# A nanobody against a Chitinophaga sorting-domain protein

A methionine in a surface loop is the landmark of this binding site. It belongs to the Por secretion system C-terminal sorting domain-containing protein of Chitinophaga sp. CF118, and lies near a set of strands bearing both hydrophobic and polar side chains. The binder was a 120-residue nanobody. All structures and effects on binding described here came from prediction, and none from a laboratory test.

Target sequence: MYRFDGSTGLSGAAKVVVSPNPASSTLVVSTAPTSGAAKKQAASDGWDIREVRLSDKMGNLLRKQLFPAGTSRATINVEGLKPDVYILQTGNGKTFDTQQVIIAR

Starting nanobody: QVQLQESGGGLVQAGGSLRLSCAASGSTSGIFLMGWYRQAPGKEREQVAGILSSGSTNYADSVKGRFTISRDNDTVYLQMNSLKPEDTAVYYCAALALVRGRGYENVRYWGQGTQVTVSS

The predicted pose of the binder on its target:
């Protein structure tokens, strides 16, 4: 029995780090480091960033950006969005990681 | 498909409390946001409170400090304290899910609604 977890159920672990949060003009989405692996693209993890979506708290899609295979660091422009809570969805082509992000200025 | 069943609405005097429940069933694994919306007669539906799968919460300014959203598995609750006549509305549970189609899409599901009436 799957739980409410923001994913397809079987692969719901968080895979990305978002910074800054709060953000003012840009968000940087990075693959989460494994123990000691840190800065190199984590091919051994098999998780890369293919897509980033940003929605408002009502679920309306505001930004969608695709990235090349192997992307480990993605930058998203959030200028023009009012200060509020937003929903960030980062996809690897198979599953999504979902996080709340704050835009503040 | 996701089904949402609300309960807990009713008539209450101003200053009183109610607790709404929303049970989600069906294909719930893709749900990333559940929340409560309300619609008073002649007005647009507005967001009241939301909770992400991570546990993060958010509230409309008009209910901050009075309402608390919480979650237990696939059931979401709205504790409504210090109720005012202005809170009178039909309250809807909603869920947002990622659903596979030609790509992944955000799909919104609604419950049938439960009436909350606050008398002065």
């Amino acid at each position: 029995m799957y739980r409410f977890d923001g994913s397809t159920g079987l692969s719901g672990a968080a895979k990305v780090v978002v910074s800054p949060n709060p953000a003012s003009s840009t968000l940087v989405v990075s693959t989460a480091p494994t123990s000691g692996a840190a800065k190199k693209q984590a091919a051994s993890d098999g998780w890369d960033i293919r897509e980033v979506r940003l929605s408002d708290k009502m679920g309306n899609l505001l930004r969608k950006q695709l990235f090349p295979a192997g992307t480990s660091r993605a930058t998203i422009n959030v200028e023009g969005l009012k200060p509020d809570v937003y929903i960030l969805q980062t996809g690897n082509g198979k599953t999504f990681d979902t996080q709340q992000v704050i835009i503040a200025r | 498909q996701v089904q949402l069943q609300e309960s807990g609405g009713g008539l209450v005097q101003a200053g009183g409390s109610l607790r709404l429940s929303c049970a989600a069933s069906g294909s719930t694994s893709g749900i990333f946001l559940m929340g409560w919306y309300r619609q008073a007669p002649g007005k647009e539906r507005e967001q009241v409170a939301g909770i992400l799968s991570s546990g993060s919460t958010n509230y409309a300014d008009s209910v901050k400090g009075r309402f608390t959203i919480s979650r237990d598995n696939d059931t979401v609750y709205l504790q409504m304290n210090s109720l005012k006549p202005e809170d009178t509305a039909v309250y809807y549970c909603a869920a947002l899910a990622l659903v596979r189609g030609r790509g992944y899409e955000n799909v919104r599901y609604w419950g049938q609604g439960t009436q909350v009436t606050v008398s002065s």

Residues are numbered sequentially along each chain, not by an antibody scheme. In the starting model, the binder's CDR1 loop reached target Phe4, Ile87 and Gln89, CDR2 lay against Gln100, and CDR3 spanned Gly59 and Phe96. Binder Tyr37, in the framework, met the landmark methionine, Met58. Each variant was made from the running best, initially the starting design, and compared with it.

## CDR1 and the target's N-terminus and strands

The first swap was Ser29→Glu, at a serine that only grazed target Arg3, Asp5, Gly6 and Ser7. Following this swap, the complex showed essentially unchanged predicted binding. The glutamate merely brushed target Tyr2, which suggested a position too peripheral for a new charge to matter. The starting design was retained.

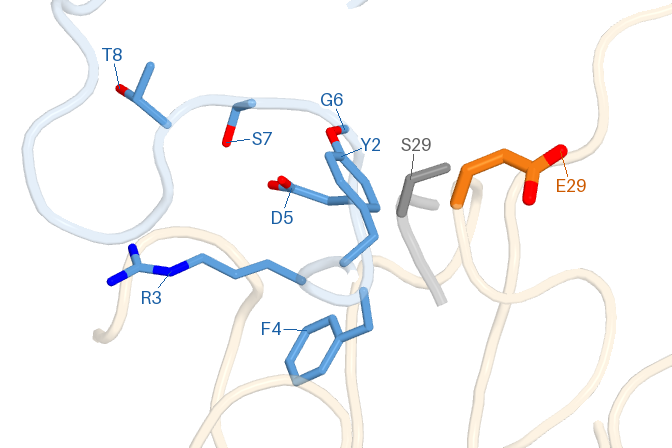
Ser29→Glu beside target residues Tyr2 to Thr8, with the old side chain in gray, the new one in orange and the target's residues in blue. In every panel, a dashed line is a polar contact in that particular model; some don't hold up in repeat predictions, and the text doesn't count them.

Phe32→Thr replaced a ring that rested on target Ile87, Gln89 and Thr98. Against the target, the swap made for a worse predicted binder and was dropped. The model could not place this variant reliably. A small, polar threonine presumably could not cover the stretch of strand surface that the ring had covered.

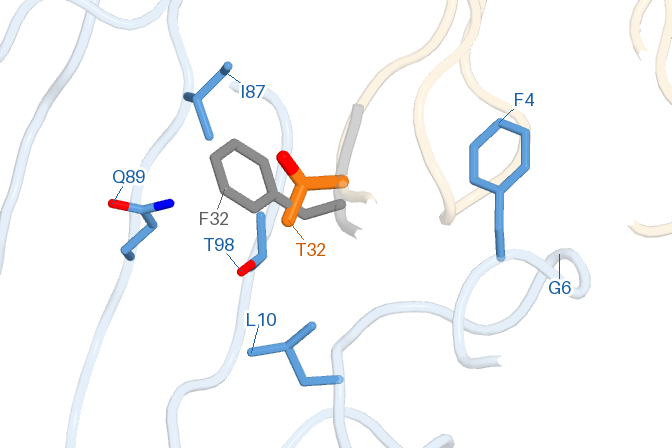
Phe32→Thr with target Ile87, Gln89 and Thr98.

## CDR2 and its flanking loops

Ser56→Val/Asn58→Lys altered a CDR2 serine lying against target Gln100 and an asparagine in faint contact with target Lys57 and Gln100. This form was predicted to perform far worse than the running best and was discarded. No dependable binding geometry emerged. The new lysine may have been repelled by target Lys57, or the branched valine may have fitted poorly, but the pair did not separate these possibilities.

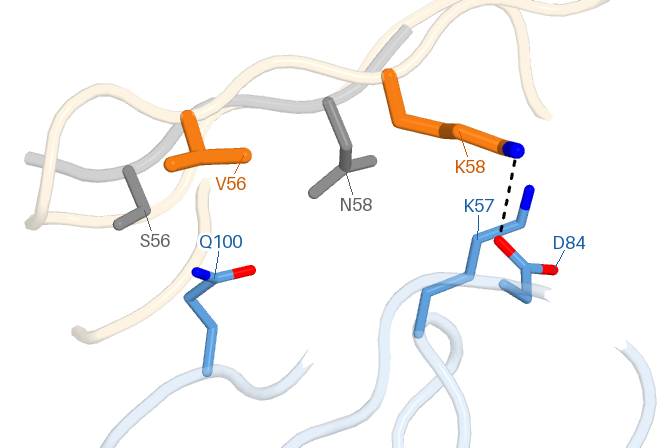
Ser56→Val/Asn58→Lys near target Lys57, Asp84 and Gln100.

In Ile31→Val/Tyr104→Phe, the CDR1 isoleucine had touched target Phe4 and shared a backbone hydrogen bond with Gly6. The CDR3 tyrosine had contacted target Thr8, Lys94 and Phe96, with hydrogen bonds from its backbone to Arg53 and to the backbone of Lys94. With these swaps, computed affinity stayed about where it was, and neither was kept. Val31 had no lasting contact, while Phe104 retained target Arg53 and Phe96. Binder Asn58 now met target Val85, and binder Arg100 bonded to the target's Lys94 backbone, perhaps offsetting the losses.

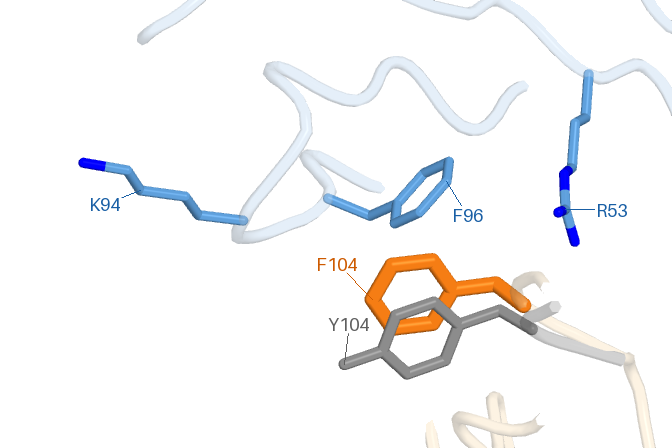
Tyr104→Phe with target Arg53, Lys94 and Phe96, the old binder laid onto the new pose.

Leu52→Thr shortened a CDR2 side chain that leaned on target Gln100. Following the swap, the complex showed impaired predicted binding, and the leucine stayed. The variant's position on the target was uncertain, so no new contacts could be read. Threonine probably lacked the reach and nonpolar surface to fill the same space.

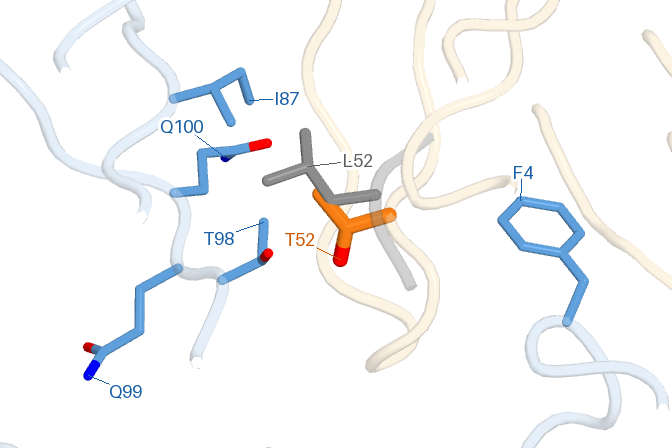
Leu52→Thr with target Ile87, Thr98 and Gln100.

## The methionine loop and the adjoining strands

Leu96→Asn changed the CDR3 residue that sat against target Gly59. Against the target, it made for a far better predicted binder and became the running best. Asn96 itself touched target Met58 and Gly59 only lightly. Elsewhere, binder Leu33 came to rest on target Met58 and Ile87, and binder Leu52 reached Thr98. Binder Phe32 lost its contact with Thr98, and binder Asn106 its hydrogen bond to Gln89. One reading is that the leucine had crowded the target loop, and a smaller residue let neighboring side chains settle in.

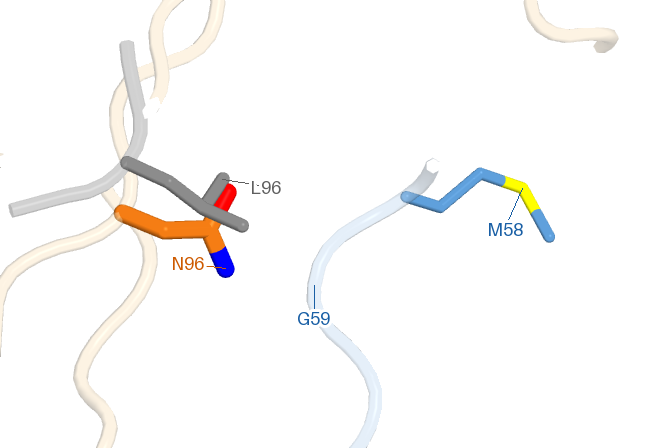
Leu96→Asn beside target Met58 and Gly59.

Leu52→Phe enlarged a residue that now contacted target Ile87, Thr98 and Gln100. The Phe52 form was predicted to perform far worse than the running best and was not adopted. Its docking could not be established with confidence. Taken with the threonine result, this suggested a space suited to leucine, too large for a short side chain and too tight for a rigid ring.

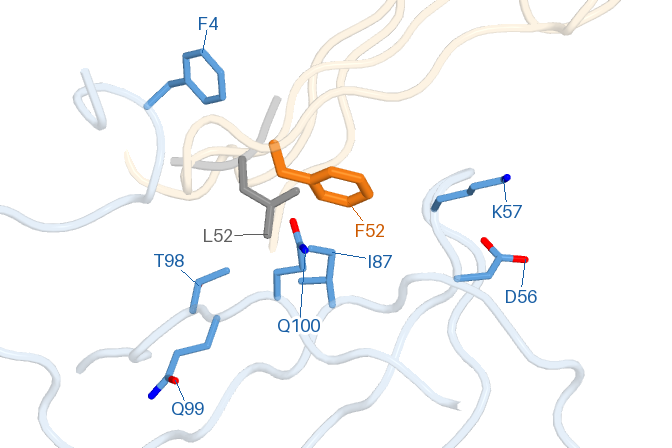
Leu52→Phe among target Ile87, Thr98 and Gln100.

Ser53→Val/Tyr104→Ile replaced a CDR2 serine that skimmed target Phe4, Asp5 and Thr98, and the tyrosine that lay on Phe96 and bonded to the Lys94 backbone. With this pair, predicted affinity held roughly level, so the running best stood. Val53 pressed against target Phe4 and Thr98. Ile104 contacted target Arg53 and Phe96 and made a backbone hydrogen bond to Arg53, while binder Leu98 lost touch with Gln89. The added hydrophobic contact brought no evident net benefit.

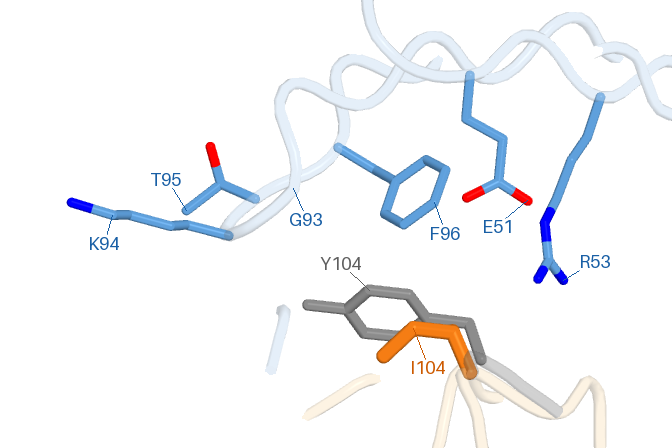
Tyr104→Ile with target Arg53, Lys94 and Phe96.

Asn58→Phe changed a CDR2 residue that by now lay against target Lys57 and Val85. Following the swap, the complex showed improved predicted binding, and this variant became the running best. The ring kept the same partners. Binder Gln47, in the framework, gained a hydrogen bond to the target's Lys57 backbone, while binder Leu52 left Thr98. Valine and the hydrocarbon stem of lysine offer a nonpolar surface, which phenylalanine probably matched better than an amide did.

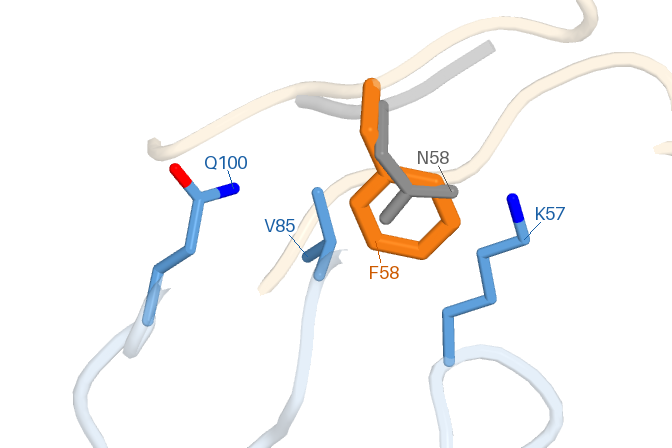
Asn58→Phe against target Lys57 and Val85.

Phe32→Leu returned to the CDR1 ring, which still covered target Ile87 and Gln89. Against the target, it made for a far worse predicted binder, and the phenylalanine was retained. As with threonine here, the model found no trustworthy arrangement of the complex. Since leucine is also hydrophobic, the position seemed to depend on the ring's size or flat shape.

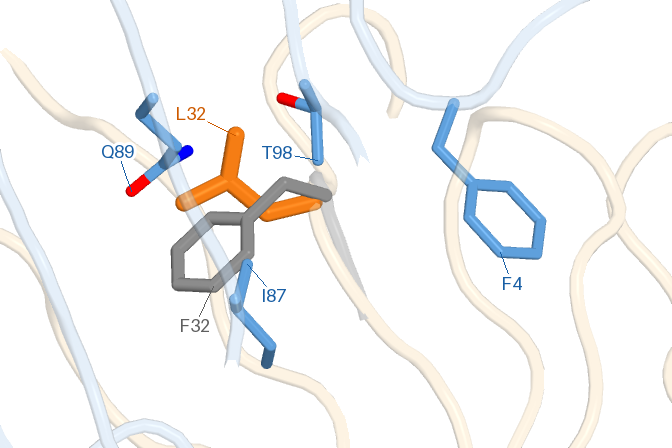
Phe32→Leu with target Ile87, Gln89 and Thr98, the variant laid onto the earlier design's pose.

## CDR3 and CDR2 on either side of the methionine

Asn96→Val/Val107→Lys combined two CDR3 swaps. The asparagine had been hydrogen bonding to the backbone of target Met58 in the running best, whereas the valine had no consistent target partner. This form was predicted to perform better than the running best, and both swaps were carried forward. Val96 nestled against target Gly59, and Lys107 made no stable contact. Binder Asn106 gained hydrogen bonds to target Arg53 and Ser55, while binder Leu98 lost Gln89. Valine, like asparagine, is smaller than the original leucine and may have fitted without crowding. The lysine could have acted indirectly, however, so neither swap alone could be credited.

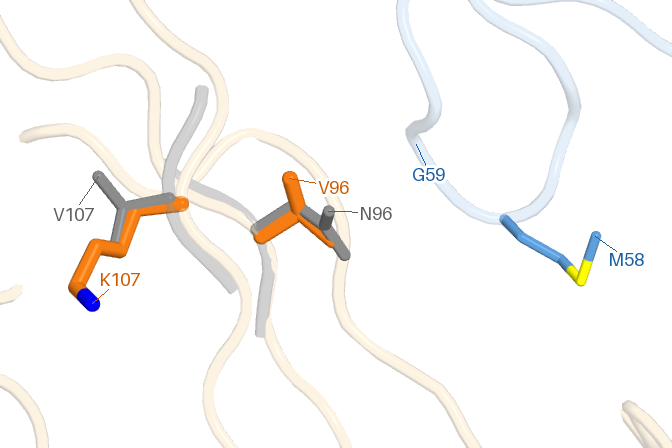
Asn96→Val/Val107→Lys with target Met58 and Gly59.

Gly55→Ala/Arg108→Lys altered a CDR2 glycine without regular target contact and a CDR3 arginine that hydrogen bonded to target Asn60 and the Met58 backbone. With these swaps, computed affinity remained about the same, and they were left behind. Ala55 found no partner either. Lys108 kept the bond to the Met58 backbone but not the one to Asn60, suggesting that the latter contributed little.

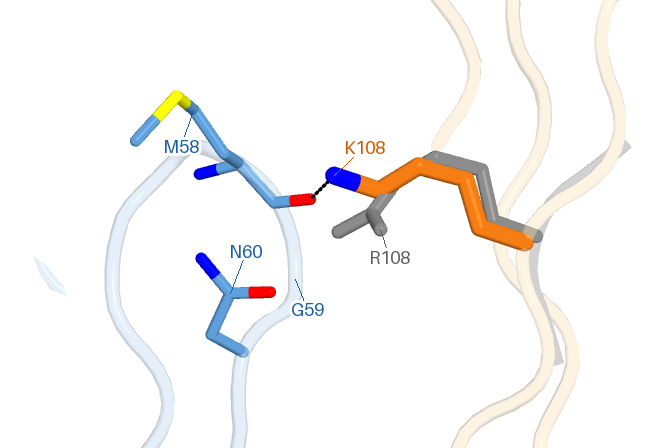
Arg108→Lys beside target Met58, Gly59 and Asn60.

## CDR2, CDR1 and the Lys57–Gln100 surface

Ser56→Pro replaced the serine lying against target Gln100. Following the swap, the complex showed much the same predicted binding, and the running best was unchanged. Proline preserved the contact, and binder Ser54 gained a hydrogen bond to the target's Thr98 backbone. The serine hydroxyl appeared dispensable, and the loop seemed to accept proline's restricted backbone.

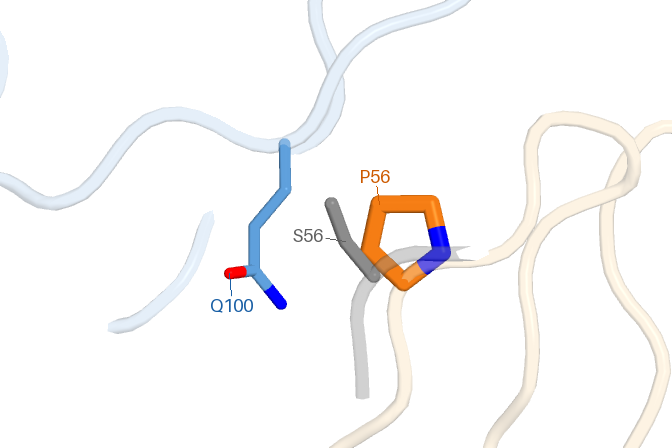
Ser56→Pro against target Gln100.

Ser29→Ile/Ser56→Thr changed the same serine beside target Gln100, together with the CDR1 serine, which now had no persistent contact. Against the target, the pair made for a worse predicted binder and was set aside. Ile29 did not engage the target, and Thr56 still met Gln100. However, binder Gln47 no longer lay against target Lys57, and binder Thr57 lost its backbone hydrogen bond to Gln100. Threonine and the earlier valine both branch next to the backbone, which might disturb the loop at position 56, but neither was tested alone.

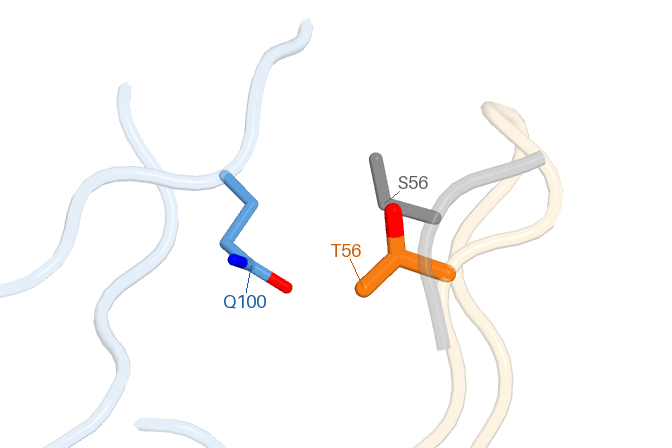
Ser56→Thr against target Gln100.

Phe58→Trp enlarged the ring that covered target Lys57 and Val85. The Trp58 form was predicted to perform on a par with the running best and did not replace it. Tryptophan kept those contacts and extended to target Ile87, while the backbone bond from binder Thr57 to Gln100 disappeared. This patch apparently had room for either aromatic ring, with no net reward for the larger one.

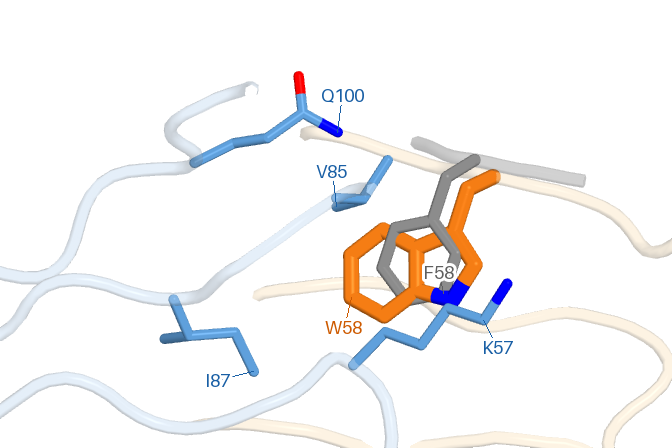
Phe58→Trp with target Lys57, Val85, Ile87 and Gln100.

Leu33→Trp replaced the CDR1 leucine that bridged target Met58 and Ile87. With this swap, predicted affinity fell sharply, and the leucine was kept. Trp33 touched Met58 and hydrogen bonded to the target's Lys57 backbone, but no longer met Ile87. Binder Gln47 lost its hold on Lys57, and binder Leu52 lost Gln100. A new contact from binder Ser53 to target Asp5 and a bond from binder Ser56 to Gln100 did not compensate. The bulky indole probably pushed apart a closely fitted region.

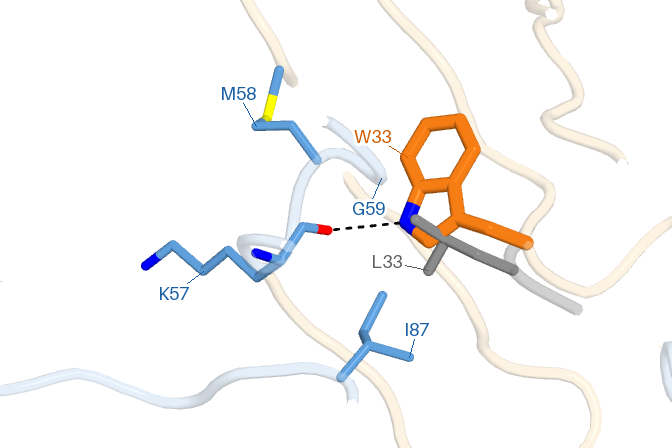
Leu33→Trp among target Lys57, Met58, Gly59 and Ile87.

## CDR3 at target Phe96

Tyr104→Gln removed a ring that rested on target Phe96, at a position whose backbone bonded to target Arg53. Following the swap, the complex showed roughly unchanged predicted binding, and the running best was retained. Gln104 lost those interactions and only grazed target Leu61. The contacts did not explain why this cost so little, but the result agreed with the tolerance of phenylalanine and isoleucine in the paired swaps.

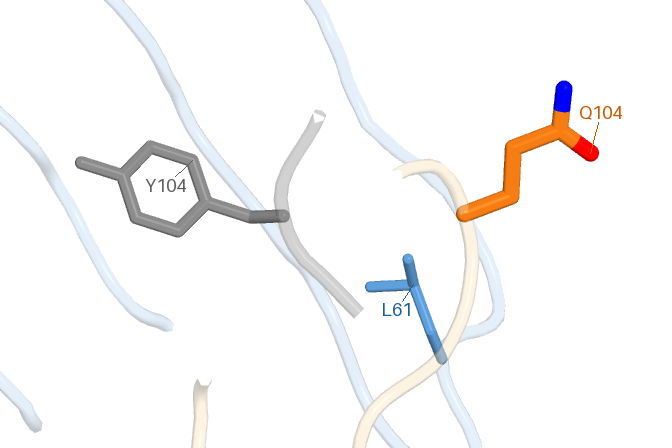
Tyr104→Gln with target Leu61, the old binder laid onto the new pose.

## What the target wants from a binder

The best design overall carried Asn58→Phe/Leu96→Val/Val107→Lys. It was predicted to bind far better than the starting nanobody, with a confidently modelled interface.

Final nanobody: QVQLQESGGGLVQAGGSLRLSCAASGSTSGIFLMGWYRQAPGKEREQVAGILSSGSTFYADSVKGRFTISRDNDTVYLQMNSLKPEDTAVYYCAAVALVRGRGYENKRYWGQGTQVTVSS

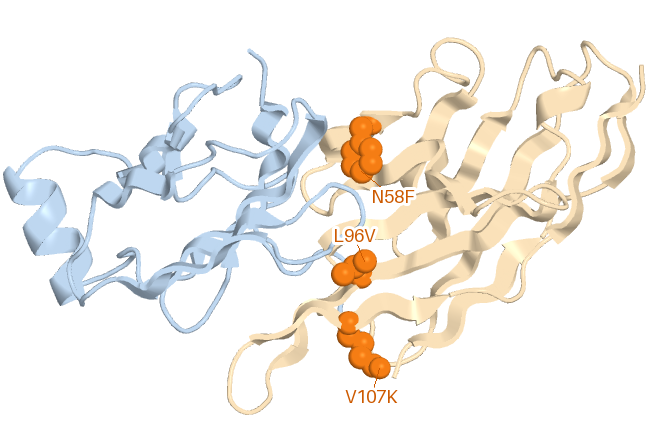
The whole final complex, with the target in pale blue, the binder in pale orange and the side chains that differ from the start as orange spheres.

The predictions favored closely fitted hydrophobic side chains around target Met58 and Ile87. On the binder, that meant phenylalanine at 32 over target Ile87 and Gln89, leucine at 33 between Met58 and Ile87, and leucine at 52 against Ile87 and Gln100. They also favored an aromatic ring at binder position 58, over target Lys57 and Val85, and a residue smaller than leucine at 96, facing Gly59.

Hydrogen bonds surrounded this core in the final model. Binder Gln47 and Arg108 reached the backbone of the methionine loop, and binder Asn106 reached target Arg53 and Ser55. Binder position 104 accepted varied side chains despite its visible contacts.

The predictions disfavored replacing the ring at 32 with threonine or leucine, shrinking or enlarging Leu52, and putting tryptophan at 33. Lysine at 58, valine or threonine at 56, and isoleucine at 29 also warranted caution, although each appeared only in a paired swap.